# A minibinder against a Flavobacterium carboxypeptidase regulatory-like domain-containing protein

This site posed a problem of mixed chemistry. The target, a carboxypeptidase regulatory-like domain-containing protein from Flavobacterium, presented strands and loops rich in acidic side chains, interspersed with basic and hydrophobic ones. Burying a charge without a partner is costly, so a binder had to complement these groups while covering the nonpolar surface between them.

Target sequence: MKNFFPLLAFLVLGVFACDDDDDNINTQPCTDIVVPALKVVVVNAATQAAIGPGLTVTATDGSYIEELDYLPEMGEFRGVDERTGTYTITVTGAGYQPYASQPVNVTEDECHVITQTVNVALQPAD

Starting minibinder, 78 residues: QRRYRRLVRRPYGPYGPYDYYEYDADYYERKMNRLIRRYEAITSGKSSYSQREREELADIAKRYLRYLRQYERALAEQ

Backbone model:
């Protein structure tokens, strides 16, 4: 049985399971929002100016690797939505020395991950 | 085409303050597709799984359903 998602999606769409809360995957009063595990704010270490375009920000937890999405409206990188773990964050970009963080532990409460904000001062290559 | 996105921070509720951002439907679709590819990578050609693999598969299913709910909400707002 290699395709689990169609069966799960079919069960979720089948609202004729008994009309109690135990059949709802989100059966507690948790919100339906999607919470990022990681937010990364990057500045130029020399100027303290916020930077983002042209940078690559990656979160790694063992074999799990994800490139974070840049949000220009917010001036930050976000991702690893709803995943707990221990992440090393790497930042690279033209004109900067590569950066690697200490481990960042992401835990969750009963409904969502607790977002960890990482502030990175990226050193110019010169 | 481009939908307005904004940060909505819930100050306090039963689950504490969470950072919230309303993405467009394309974002949630990309995230769901990545989860499907990860699911297929773990399951392809196999009939049994380690405990770590079973935990990752369960996590993928949970995350997929959360994205699906937001995807449907984003589509309804278009």

All structures and binding outcomes here were computed, not measured. The binder met the target with a long loop and two helices. Each trial made one swap in the incumbent, meaning the best design so far.

## Helix 1 and the target's strands

Trial 1 made R38Y, replacing an arginine that only grazed target S63. In our computational screen, the swap was predicted to strengthen binding, and it was carried forward. The tyrosine rested against target Y64, while the binder shifted and its L7 left target M74. Aromatic packing probably offered more than the flexible arginine had.

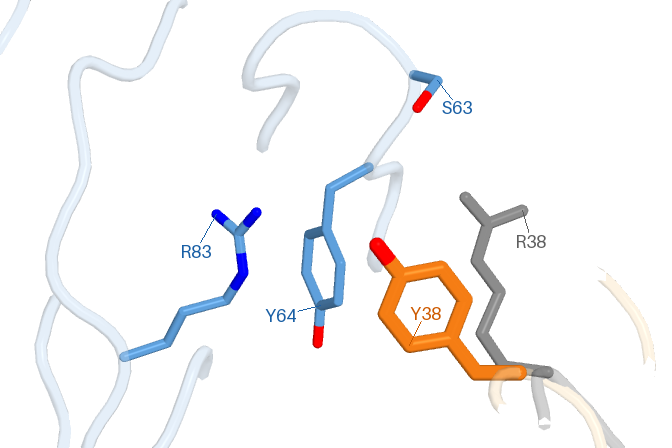
R38Y, with the old side chain in gray, the new one in orange, and target S63, Y64 and R83 in blue. Throughout, dashed lines are the polar contacts of just the one model drawn; the text follows the consensus of the predictions, so the two can differ.

Trial 2 made R30F, at an arginine that brushed target D69. Honestly, the modelled mutant looked like a step backward. Phenylalanine found no steady partner. The binder moved, gaining loop contacts but losing helix 1 bonds to target Y64, E66 and D81. A positive charge may have suited this acidic neighborhood even without a firm contact.

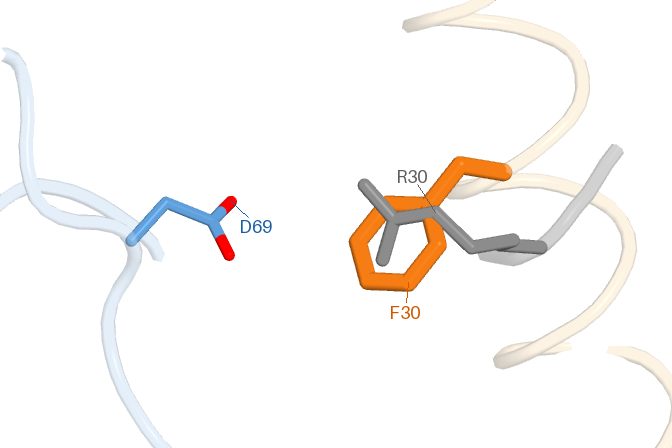
R30F, shown with target D69.

## Along helix 2

Trial 3, E56Y, replaced a glutamate that formed a salt bridge with target R83. The variant was compared with the incumbent, and its predicted binding was judged far worse. In the shifted complex, tyrosine only skimmed target S63 and R83. A neutral ring apparently could not stand in for the charge pair.

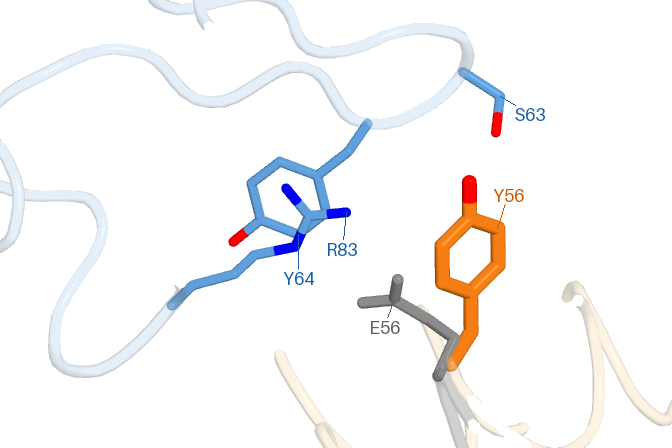
E56Y, shown with target S63, Y64 and R83.

Trial 4 made Y64R in the binder, whose tyrosine lay against L8 in a target helix. It seemed from the models that this swap was highly unfavorable to binding. Arginine held no steady contact, and the binder moved, breaking the hydrogen bond from its R34 to the target's own Y64. A charged group was probably a poor match for that hydrophobic helix.

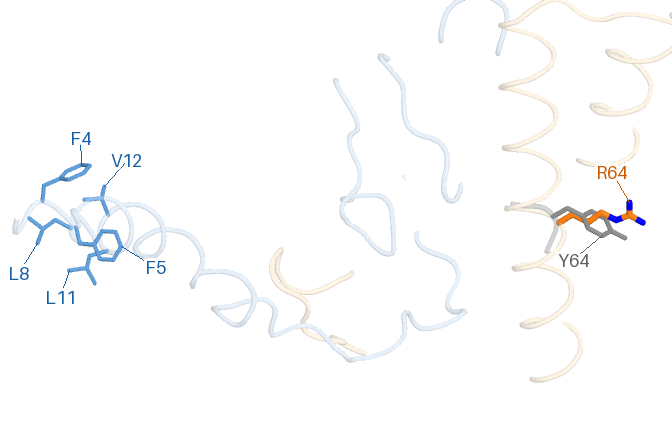
Binder Y64R, shown with target F4, F5, L8, L11 and V12.

Trial 5 made L65E. This leucine had touched target V12 in the starting design but had no stable partner in the incumbent. In the presence of L65E, predicted binding appeared essentially unaffected, and the incumbent stayed. The binder shifted, but glutamate also went unpartnered, suggesting that the position contributed little.

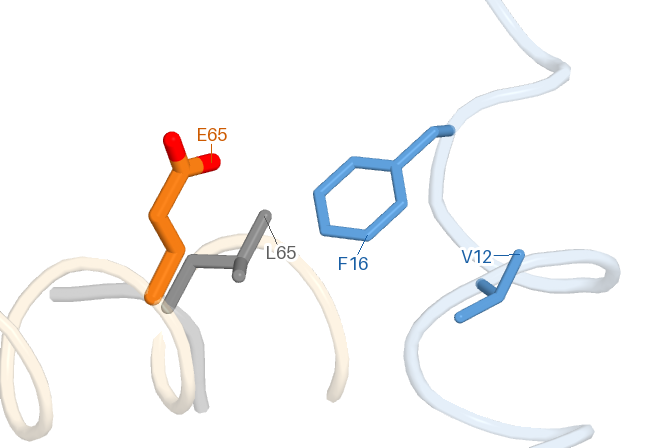
L65E, shown with target V12 and F16.

Trial 6, A61E, changed an alanine that just reached target V12. The variant's computed grip neither tightened nor loosened appreciably, so alanine remained. Glutamate made no lasting contact and could presumably stay in water at little cost.

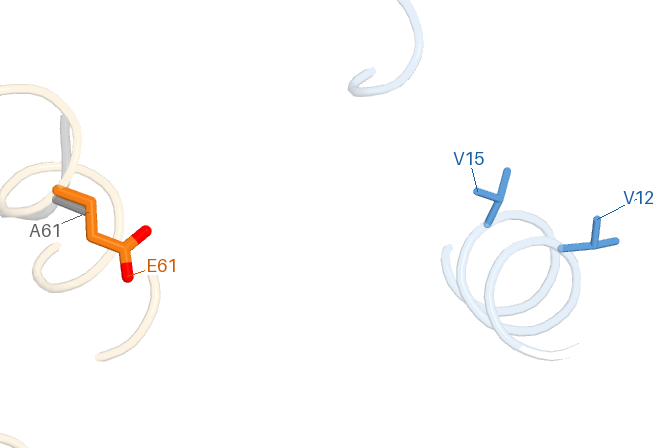
A61E, shown with target V12 and V15.

## The binder's long loop

Trial 7 made D19M, at a binder aspartate that lay against target K39 in a salt bridge. Our screen predicted that the swap would greatly weaken binding. Methionine did not engage the target, and as the binder moved, its neighboring Y18 lost hold of target V35 and D109. The salt bridge had probably helped position this stretch of loop.

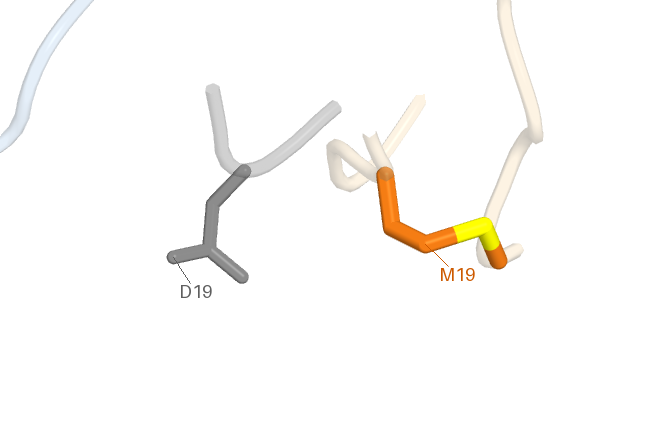
Binder D19M, with the old binder overlaid on the new pose and no target residue near enough to draw.

Trial 8 made Y18V. The tyrosine had nestled among target I33, V35, D109 and H112, hydrogen-bonding to D109. Frankly, the mutant looked like a setback in the predictions. Valine kept none of these contacts, and the rearranged complex also lost the bridge from binder D19 to target K39. Valine likely lacked both the reach and the hydroxyl needed here, and the two loop residues seemed to support each other.

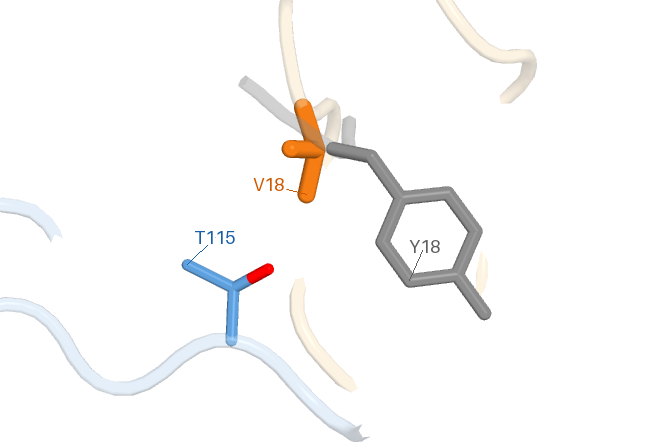
Y18V, with the old binder overlaid on the new pose and target T115 drawn.

## Helix 2 and the target loop around R83

Trial 9, D59S, replaced an aspartate in glancing contact with target E82 and R83. Set against the incumbent, the variant was judged better in predicted binding, so D59S joined R38Y. Serine only brushed target R83, while a shift returned binder L7 to target M74. With no new bond at the site, the contacts left the gain largely unexplained, though less repulsion from target E82 was plausible.

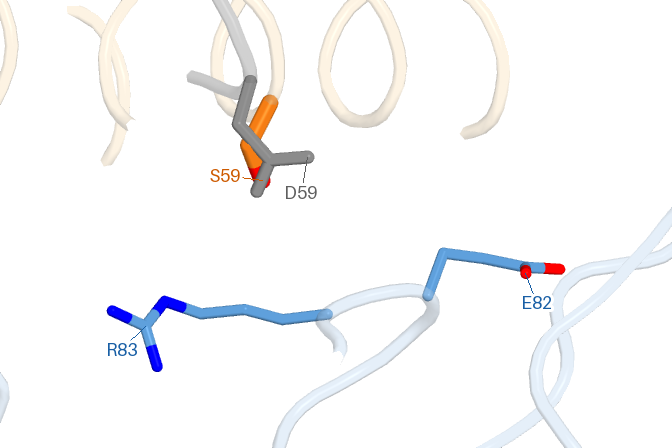
D59S, shown with target E82 and R83.

Trial 10 made R63Y. The arginine had formed a salt bridge with target E66, hydrogen-bonded to target Y64 and the D81 backbone, and lain against target E82 and R83, despite the latter's like charge. Placed in the incumbent, the swap seemed strongly unfavorable to computed binding. Tyrosine engaged only target E82, through packing and a backbone hydrogen bond. Arginine's network was apparently worth much more than any relief from repulsion.

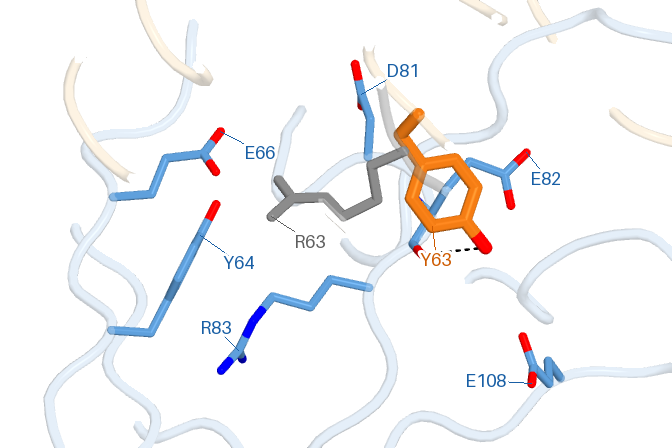
R63Y, shown with target Y64, E66, D81, E82, R83 and E108.

Trial 11, E56L, returned to the glutamate paired with target R83. With leucine present, modelled binding appeared sharply diminished. Leucine found no partner, and in the shifted complex binder R63 lost its bridge to target E66. As with tyrosine, the missing negative charge was the likely cause.

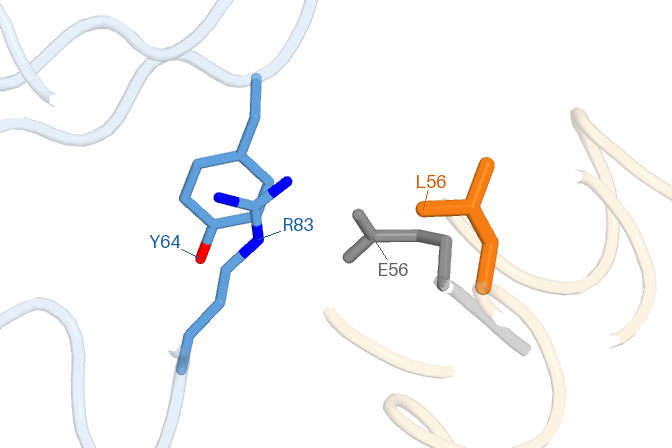
E56L, shown with target Y64 and R83.

## Across the loop and both helices

Trial 12 made D19Y, at the binder aspartate bridged to target K39. The variant's predicted grip on the target loosened. Tyrosine made no stable contact, and the binder moved, drawing its Y18 off target I33 and V35 and its Y23 off target L71. Like methionine, it apparently could not anchor the loop as the carboxylate had.

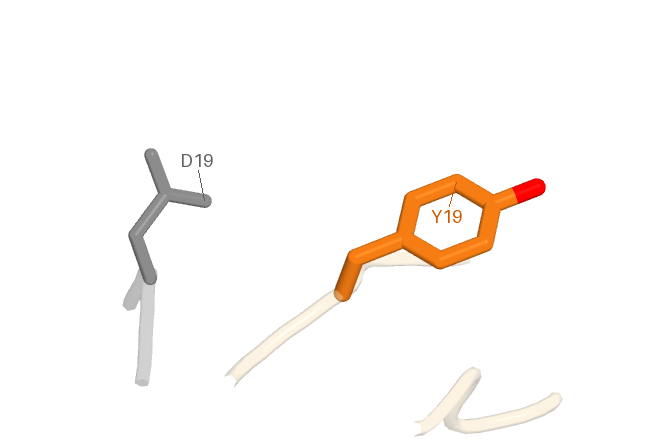
Binder D19Y, with the old binder overlaid on the new pose and no target residue within drawing range.

Trial 13 made M32K in helix 1, where methionine had no regular contact with the target. In the computational screen, the swap was predicted to weaken binding. Lysine was equally unengaged, but the binder shifted, its Y21 gaining target R78 and its R63 losing the bridge to target E66. Local contacts did not explain the result, so the effect may have been indirect.

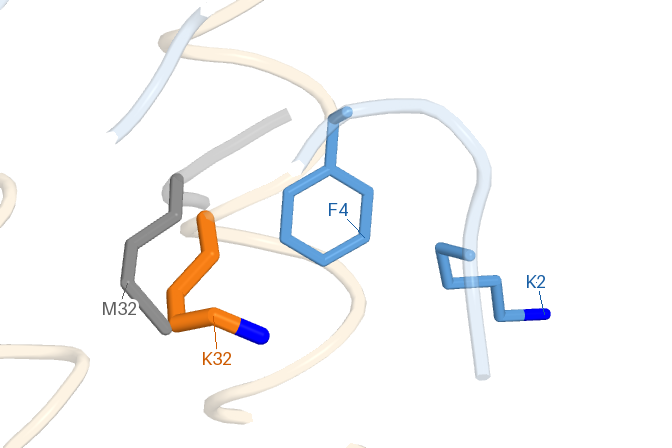
M32K, shown with target K2 and F4.

Trial 14, E56P, again replaced the salt-bridge partner of target R83. Honestly, the modelled mutant looked like a long step backward. Proline held no contact. Binder E55 took over the bridge, but binder R63 lost its bonds to target Y64, E66 and D81. All three replacements pointed to a need for an acid at this exact position, and proline may also have distorted the helix.

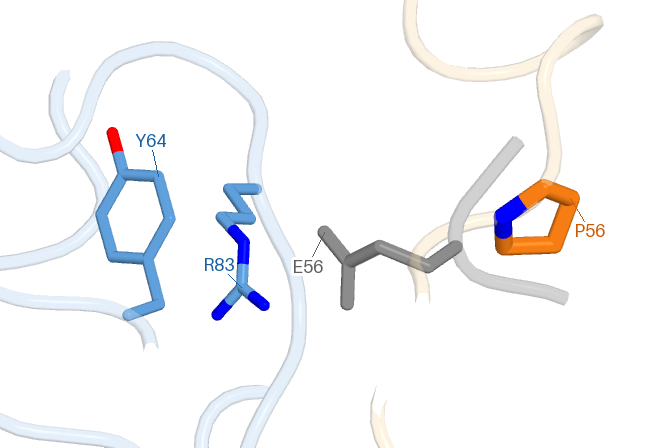
E56P, shown with target Y64 and R83.

Trial 15 made Y28W, enlarging a helix 1 residue that lightly touched target V34. Weighed against the incumbent, its computed binding was judged far worse. Tryptophan did settle against V34, and new salt bridges formed elsewhere, but binder Y27 lost its bond to target D81, and binder R34 left target I65 and E66. The larger ring may have pushed the helix out of a better arrangement.

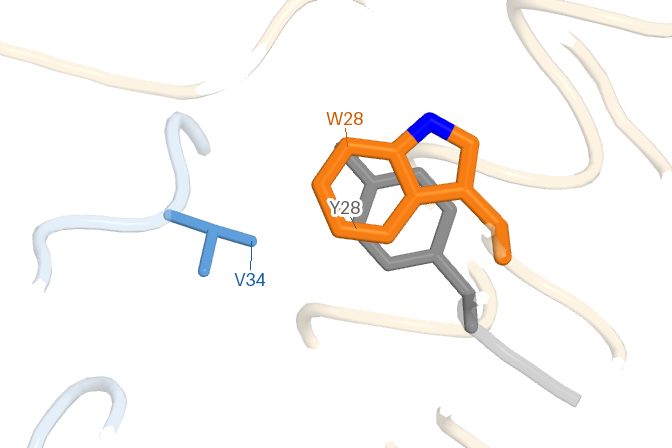
Y28W, shown with target V34.

Trial 16, E40D, shortened a helix 1 glutamate that had no steady target partner. The swap seemed inconsequential for predicted binding and was not kept. Aspartate was also unpartnered, and a conservative change outside the main contacts probably had little to disturb.

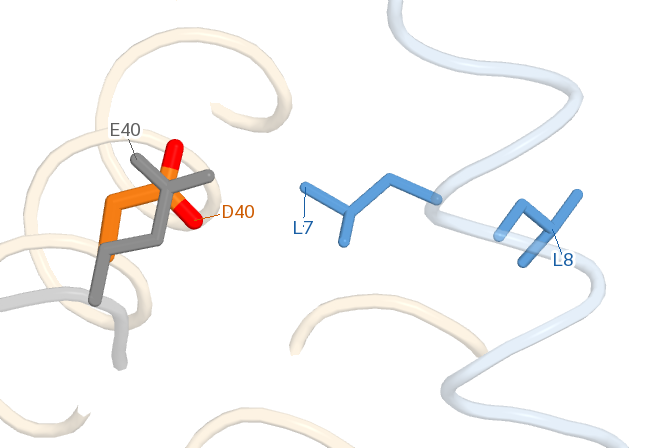
E40D, shown with target L7 and L8.

Trial 17 made A61M in helix 2, where alanine now grazed target V15 and F16. In the presence of A61M, modelled binding appeared about the same, and the incumbent stood. Methionine packed against target V15 without evident benefit. Together with A61E, this suggested a tolerant position.

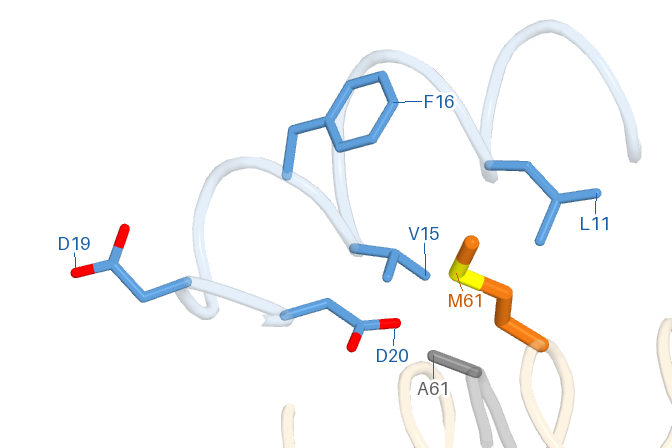
A61M, shown with target L11, V15, F16, D19 and D20.

## The whole interface

The best design carried R38Y and D59S. It was predicted to bind far better than the starting design, with a confidently modelled interface.

Final sequence: QRRYRRLVRRPYGPYGPYDYYEYDADYYERKMNRLIRYYEAITSGKSSYSQREREELASIAKRYLRYLRQYERALAEQ

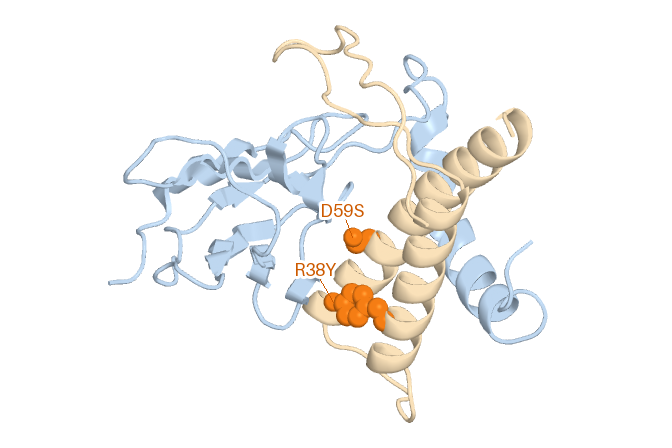
The final complex, with the target in pale blue, the binder in pale orange and the changed side chains as orange spheres.

The predictions favored precisely placed charges. Although the site was largely acidic, they called for binder acids at 19 and 56, opposite target K39 and R83, and for arginine at 63, linking target Y64, E66 and D81. Binder K31, K62, R66 and R69 also paired with target acids, but were never varied.

They also favored binder tyrosines at 38, against target Y64, and at 18, among the target's loops, along with serine over aspartate at 59. Binder positions 40, 61 and 65 tolerated the swaps tried without gaining from them. Changes to avoid in the binder were trading the charges at 19, 30, 56 or 63 for hydrophobic or aromatic groups, placing basic residues at 32 or 64, and enlarging 28 to tryptophan.